Nanobody design against the Protein NO VEIN C-terminal domain-containing protein of Flavobacterium rivuli

Target sequence: MGDQKMTEDKAVLLLVNYLENRGWKIDGYCLGQTKGCDITANKNFENIKIEVKGSRAGDLSPTRKRKYFDRGQIKTHFGRAIVKILEDKYKNPACRVAIAHPFDNDIISAIGHLIPFLKKLEIEHFWIYEDGKIEHIC

Starting nanobody, numbered sequentially along the chain, as is the target: QVQLQESGGGLVQAGGSLRLSCAASGSSVSKNLITWYRQAPGKQREWVATMPKSAVIKYASSVEGRFTLSRDNAKNTVYLQMNSLKPEDTAVYYCNLLRGDSEYWGQGTQVTVSS

Predicted complex (target, then binder):
């Protein structure tokens, strides 16, 4: 059995699977990268762009010295994602935007209390559970 | 009950080719996300290629251009065509199927590439 915390690649695979099972057509996704990944998809003439985060460095990541992201890293990654997403909304206001995180205690502790504010910014959120269940907050 | 059976592994000289098969029962390969992983002795399991239900197929950079995923829906089987094989491709290759929120693994098939 591998590492208990979810890599970004695993999160992407679980979310692509979820979206396709719900009728979304995937326009783009990425795997095996050392940088963050966007999933882009469309359904019923709506587009969504999802910034996906993992709980630990991926297998190909140059930051693999640490097995898990610490609280500061989680907050930093979250803040960068929000800035990027707000820029994406400015460039294409009709596109839905979201952030996806693994549902784990370190992420919940670091930024879980901030997730409800995403709705006020029209940013959606996905929690990705270890068993593959997805919780989508619009 | 979803079951996956890999086959097609073996011993091949560098530069050669093999085609791996992942035959599924209990679920359709056409309706699910299929991934191949491999694990060499003493190393961590690594991602090789992913075939979503309908999205574009993705390959690890180490195999792109040499490996090709395909699907035969009538046989409920996914194939991994491996060309221009290198000694570093030596590993046990595993097929993985995501069905809803459930994950299924095959038993693996050994690929050995000699110099």
């Amino acid at each position: 059995m591998g590492d208990q915390k979810m890599t970004e690649d695993k999160a992407v695979l679980l979310l692509v699977n979820y979206l396709e099972n719900r009728g979304w057509k995937i326009d783009g996704y990425c795997l095996g990268q050392t940088k963050g990944c966007d999933i882009t998809a469309n359904k019923n003439f709506e587009n969504i762009k999802i910034e996906v985060k993992g709980s630990r460095a991926g297998d190909l990541s140059p930051t693999r010295k640490r097995k898990y992201f610490d609280r500061g890293q989680i907050k930093t990654h979250f803040g960068r994602a929000i800035v990027k997403i707000l820029e994406d909304k400015y460039k294409n206001p009709a596109c839905r935007v979201a952030i996806a995180h693994p549902f784990d205690n370190d992420i919940i502790s670091a930024i879980g209390h901030l997730i409800p504010f995403l709705k006020k910014l029209e940013i959606e959120h996905f929690w990705i559970y270890e068993d593959g269940k997805i919780e989508h907050i619009c | 009950q979803v079951q996956l059976q890999e086959s097609g592994g073996g011993l091949v000289q560098a530069g050669g080719s093999l085609r791996l098969s992942c035959a599924a029962s209990g679920s359709s390969v056409s309706k699910n996300l299929i991934t191949w992983y491999r694990q060499a002795p003493g190393k961590q399991r690594e991602w090789v290629a992913t075939m979503p239900k309908s999205a574009v197929i993705k390959y690890a950079s180490s195999v792109e251009g040499r490996f090709t995923l395909s699907r035969d829906n009538a046989k409920n089987t996914v194939y991994l065509q491996m060309n221009s094989l290198k000694p570093e491709d030596t590993a046990v290759y595993y097929c993985n199927l995501l069905r809803g929120d459930s994950e299924y693994w095959g038993q693996g098939t050994q690929v050995t590439v000699s110099s």

Every structure and every effect on binding described here comes from computation rather than experiment.

Leu33→Thr, when placed in the incumbent (the best design so far, here the starting nanobody), shifts predicted binding very unfavorably. Leu33, in CDR1, rests against Leu13, Val16 and Asn17 on a target helix. Threonine is shorter and more polar, and it only grazes the target's Leu13, Asn17 and Glu20. The loss spreads to the binder's CDR2, where Thr50 comes away from target Leu13 and Pro52 from target Val16. Leucine probably fills the middle of a hydrophobic cluster and helps seat its neighbors. The starting design stays.

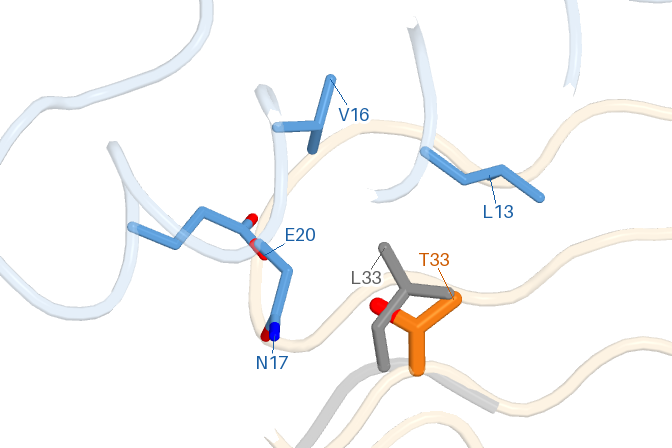
Leu33→Thr beside target Leu13, Val16, Asn17 and Glu20, with the old side chain in gray, the new one in orange and target residues in blue. The close-ups each come from a single predicted structure, whose polar contacts are dashed; the discussion ignores those that don't recur across predictions.

Ser54→Gln/Ala55→Gly yields a binder that is predicted to grip the target far less firmly than the incumbent. In the incumbent, both of these CDR2 residues hydrogen-bond to target Glu20 through their backbones. Ser54 adds a bond from its hydroxyl, and Ala55 sits against target Ile26 and Tyr29. The mutant cannot be placed on the target with any confidence, so its contacts are unknown. Glycine removes a methyl group and loosens the backbone, while glutamine replaces a compact hydroxyl with a long amide. Either could upset the loop, and both are dropped.

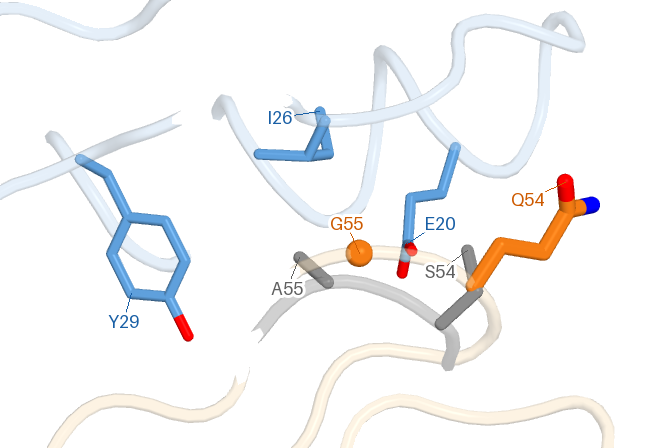
Ser54→Gln and Ala55→Gly, shown with target Glu20, Ile26 and Tyr29.

The thing to know about Thr50→Ile/Ala55→Gly is that it greatly weakens the modelled interaction. Ile50, in CDR2, lies against target Leu13 and Leu31 as the threonine does, but Gly55 keeps no steady hold on Glu20, Ile26 or Tyr29 of the target. The binder also shifts position: its Trp47 leaves target Gly32, its Leu98 leaves target Leu14, and its Asp101 leaves target Gly132. Suspicion falls on the glycine, which is shared with the previous mutant, although the bulkier isoleucine could also displace the binder. Neither is kept.

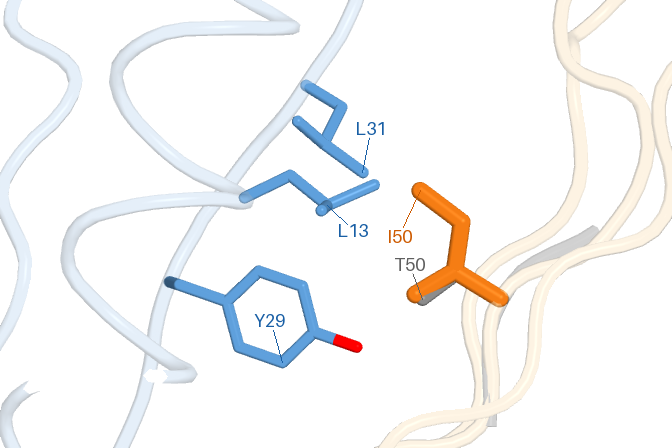
Thr50→Ile, shown with target Leu13, Tyr29 and Leu31.

Glu103→Asp, within CDR3 of the binder, strongly disfavors binding in the prediction. Glu103 forms a salt bridge with target Lys10, and so does Asp103, so the contacts do not account for the drop. Aspartate carries the same charge on a side chain one carbon shorter and may reach the lysine with poorer geometry, but that is conjecture. Glutamate stays.

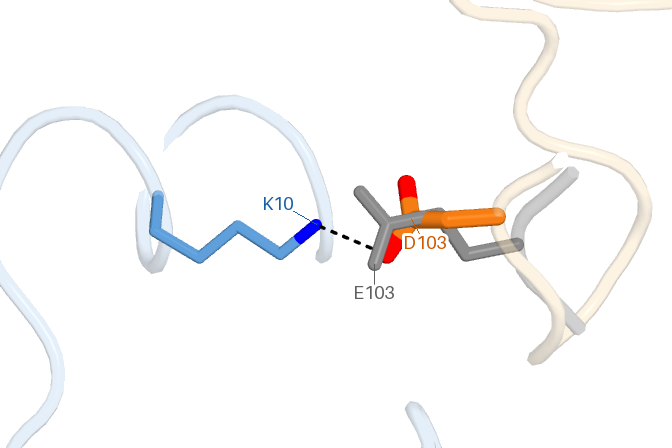
Glu103→Asp beside target Lys10.

Val56→Asn, placed in the incumbent, leaves computed binding about where it was. This CDR2 position hydrogen-bonds to target Tyr29 through its backbone, and asparagine preserves the bond. A main-chain contact can survive a change from a nonpolar to a polar side chain, which likely explains the tolerance. With nothing gained, the incumbent retains valine.

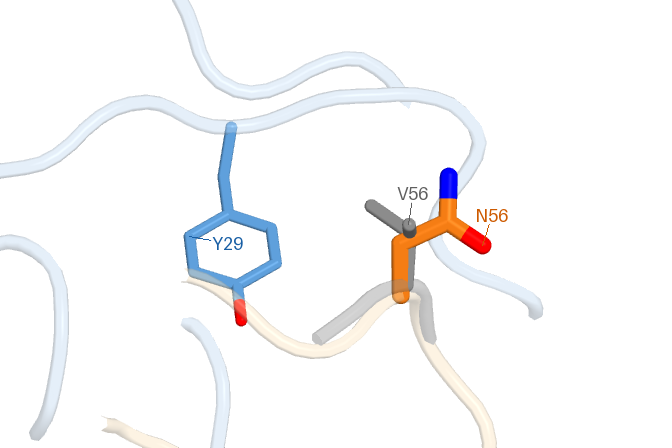
Val56→Asn beside target Tyr29.

Arg99→Tyr gives a binder expected to grip the target more firmly than the incumbent. Arg99, in CDR3, only brushes target Asn17, and Tyr99 has no persistent contact with the target, so no new interaction explains the gain. Exchanging a flexible, charged side chain for an aromatic ring might steady the loop between the binder's Leu98 and Gly100, both of which do touch the target. This mutant becomes the incumbent.

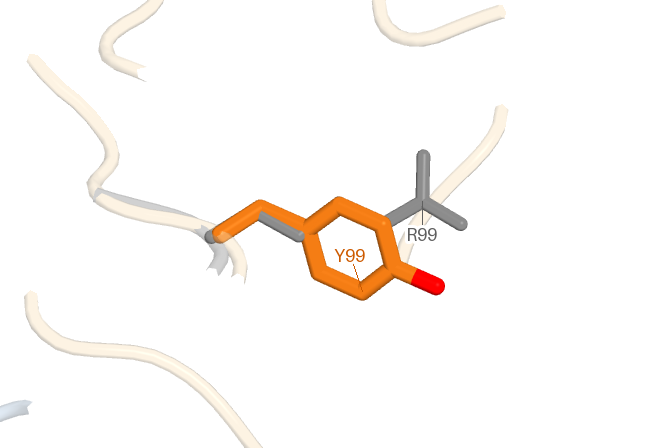
Arg99→Tyr, with no target residue near enough to be drawn.

What matters about Lys53→Gln is that it strengthens the predicted interaction. Lys53, in CDR2, lies against target Glu20 and hydrogen-bonds to it through the backbone, but forms no salt bridge with it. Glutamine keeps those contacts and adds a hydrogen bond to Asn21, the next residue along the target helix. Its neutral amide can both donate and accept hydrogen bonds, which suits an asparagine partner, and the added bond is the likeliest source of the gain. Gln53 joins Tyr99 in the incumbent.

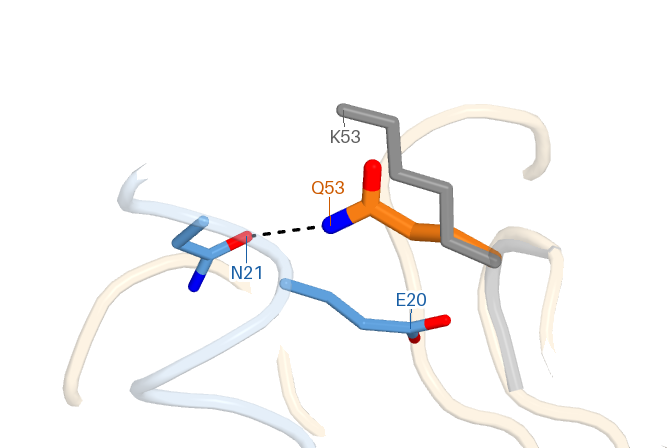
Lys53→Gln, shown with target Glu20 and Asn21.

Ser28→Val/Asn32→Ser, in the binder's CDR1, favors binding in the model. Neither position touches the target consistently before or after the change, so the contacts offer no explanation. An indirect effect on the loop that presents the binder's Leu33 is possible. The mutations are only tested together, so neither can be credited alone, and both are carried forward.

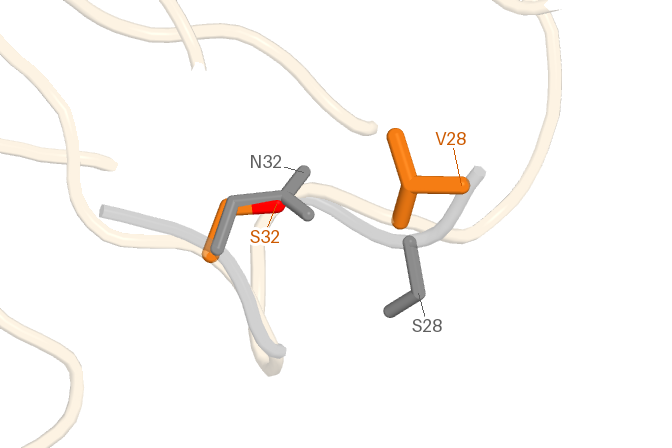
Ser28→Val and Asn32→Ser, with no target residue close enough to appear.

Leu98→Val, introduced into this new incumbent, shifts predicted binding sharply for the worse. Leu98 extends from CDR3 onto Leu13, Leu14 and Asn17 of the target helix. Valine still meets Leu14 and Asn17 but no longer reaches Leu13. Farther away, the binder's Trp47 loses target Gly32 and its Thr50 loses target Leu31. Valine is just as nonpolar in character, so reach and shape appear to matter here, and a shorter side chain may let the whole binder settle differently. Leucine is retained.

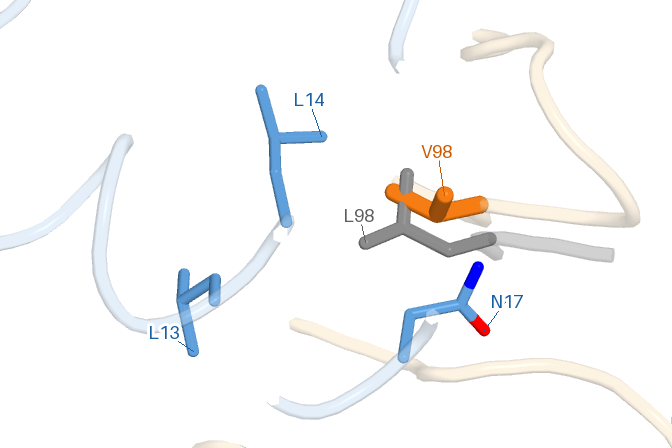
Leu98→Val, shown with target Leu13, Leu14 and Asn17.

Leu98→Glu/Asp101→Ser produces a binder whose computed grip is much looser than the incumbent's. No reliable bound arrangement emerges for this mutant. In the incumbent, Asp101 of CDR3 only skims target Asp131 and Gly132, whereas Leu98 covers the target's Leu13 and Leu14. Putting a carboxylate against those leucines would be costly, which makes Glu98 the more plausible cause, though the effect of Ser101 is not separated from it. Both mutations are discarded.

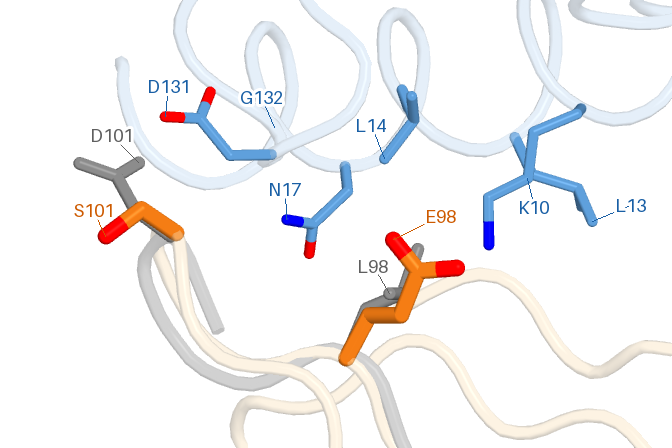
Leu98→Glu and Asp101→Ser overlaid on the incumbent's pose, with target Lys10, Leu13, Leu14, Asn17, Asp131 and Gly132.

The point about Gly100→Gln is that it leaves the modelled interaction essentially alone. Gly100, in CDR3, hydrogen-bonds to target Asn17 through its backbone. Gln100 keeps that bond and gains a backbone bond to target Asn21. There is evidently room for a side chain here, but an extra hydrogen bond need not pay, perhaps because it merely replaces one with water. The incumbent is unchanged.

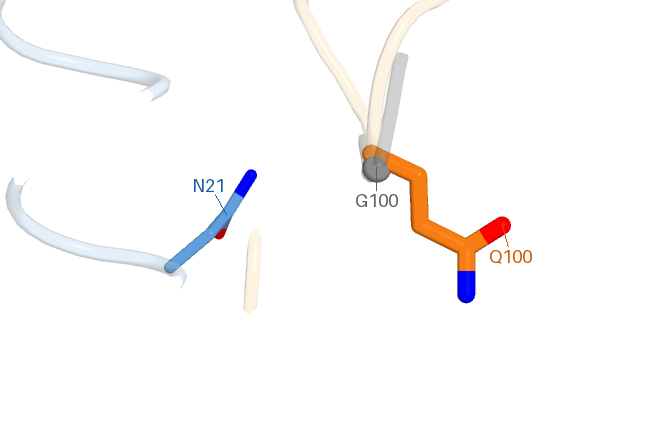
Gly100→Gln beside target Asn21.

Ser54→Arg/Ile57→Met, within CDR2, has a roughly neutral influence on predicted binding. Arg54 keeps the main-chain bond to target Glu20, and in place of the serine hydroxyl's bond it makes one to that glutamate's backbone. Position 57 of the binder only grazes target Tyr29, whether it is isoleucine or methionine. Position 54 can therefore hold a long side chain, at least in this pairing, which adds to the suspicion that glycine is the trouble in Ser54→Gln/Ala55→Gly. Neither mutation is adopted.

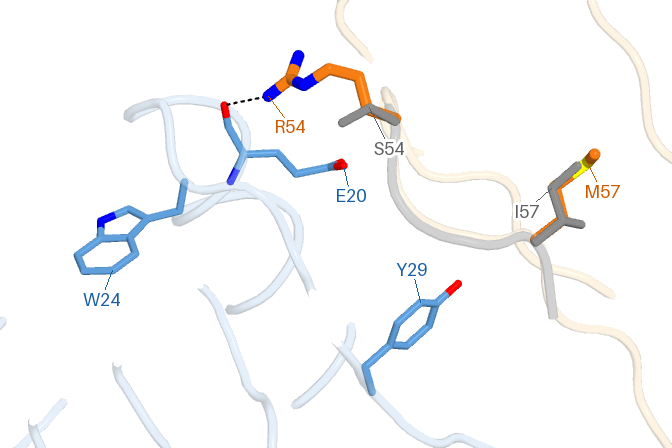
Ser54→Arg and Ile57→Met, shown with target Glu20, Trp24 and Tyr29.

Gly100→Phe, when placed in the incumbent, leaves expected binding much as it was. The backbone bond to target Asn17 persists, and the new ring leans on target Asn21, a polar residue that probably offers it little hydrophobic reward. Glycine, glutamine and phenylalanine all fare alike, suggesting that this CDR3 position contributes mainly through its backbone. Glycine stays.

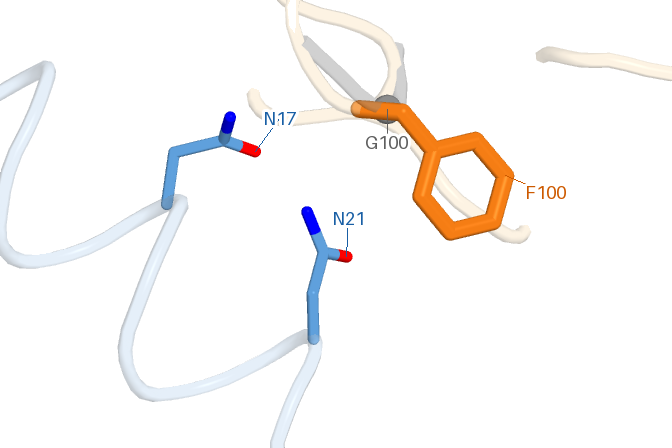
Gly100→Phe, shown with target Asn17 and Asn21.

Leu98→Arg yields a binder predicted to hold the target less firmly than the incumbent. Arginine still rests on target Leu14 but gives up leucine's contacts with target Leu13 and Asn17. It also brings a positive charge close to target Lys10, and the salt bridge between that lysine and the binder's Glu103 disappears. Charge repulsion and poorer nonpolar coverage probably both contribute. The penalty is smaller than with valine, possibly because arginine's long aliphatic stem fills some of the space. Leucine is again kept.

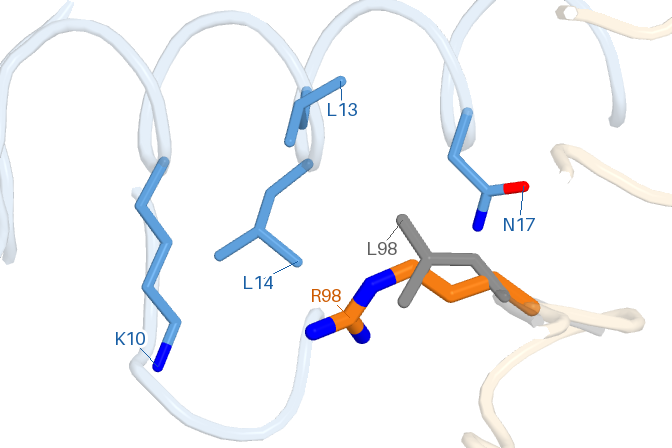
Leu98→Arg, shown with target Lys10, Leu13, Leu14 and Asn17.

The thing to know about Pro52→Thr/Ala55→Gly is that it weakens the computed interaction. Pro52, in CDR2, sits against target Val16 and Tyr29. Thr52 keeps Tyr29 but trades Val16 for contact and a hydrogen bond with target Glu20, while Gly55 has no lasting contact at all. The binder's Thr50 now touches target Tyr29 and bonds to it through the backbone, but the binder's Lys58 loses its bond to that tyrosine's main chain. The new contacts do not appear to make up for those lost. Replacing proline and introducing glycine could each loosen the loop, and their effects cannot be separated. The incumbent stands.

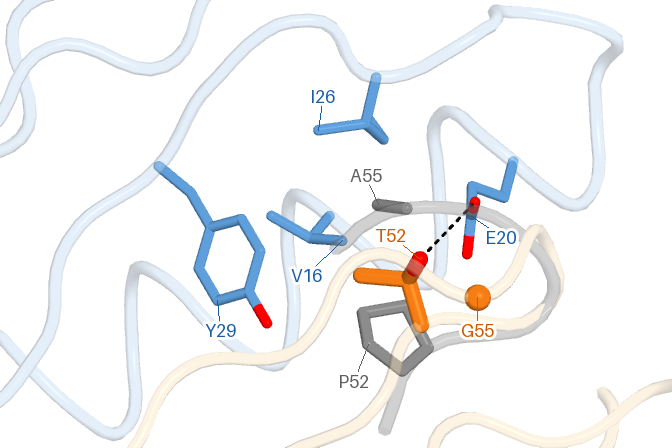
Pro52→Thr and Ala55→Gly, shown with target Val16, Glu20, Ile26 and Tyr29.

The best design overall carries Ser28→Val/Asn32→Ser/Lys53→Gln/Arg99→Tyr. It is predicted to bind far better than the starting nanobody, and its interface is modelled with confidence.

Final sequence: QVQLQESGGGLVQAGGSLRLSCAASGSVVSKSLITWYRQAPGKQREWVATMPQSAVIKYASSVEGRFTLSRDNAKNTVYLQMNSLKPEDTAVYYCNLLYGDSEYWGQGTQVTVSS

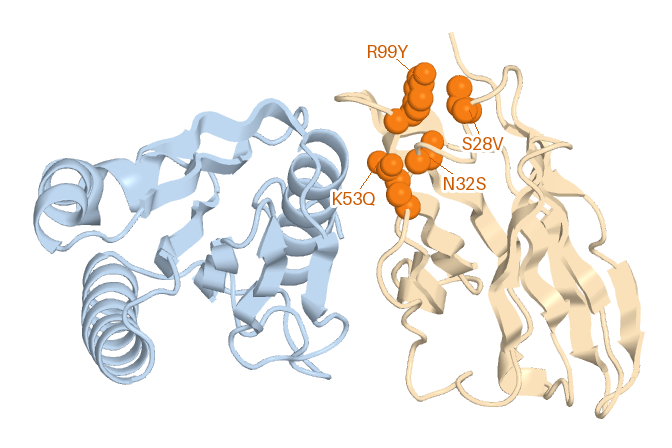
The whole final complex, with the target in pale blue, the binder in pale orange and the side chains that differ from the start as orange spheres.

The predictions favor a binder that covers the target helix around Leu13, Leu14, Val16 and Asn17 with well-fitted nonpolar side chains. Leucine is preferred at binder positions 33 and 98, where the shorter or charged replacements tried all do worse. Around this core, the binder's Thr50 meets target Leu13 and Leu31, its Pro52 meets target Val16 and Tyr29, and its framework Trp47 meets target Leu31 and Gly32. At the edge, the models favor glutamate over aspartate at binder position 103 to pair with target Lys10, and they disfavor a positive charge at binder position 98, near that lysine.

In the preferred models, the backbone of binder residues 53 to 55 holds target Glu20, Gln53 reaches target Asn21, and the binder's Val56 and Lys58 hydrogen-bond to target Tyr29. Alanine is the safer choice at binder position 55, against target Ile26 and Tyr29: every mutant with glycine there loses ground, although glycine is never tested alone. Binder positions 54, 56, 57 and 100 accept other side chains without predicted gain. The predictions also favor Tyr99 and the Val28/Ser32 pair in the binder, for reasons that direct contacts do not reveal.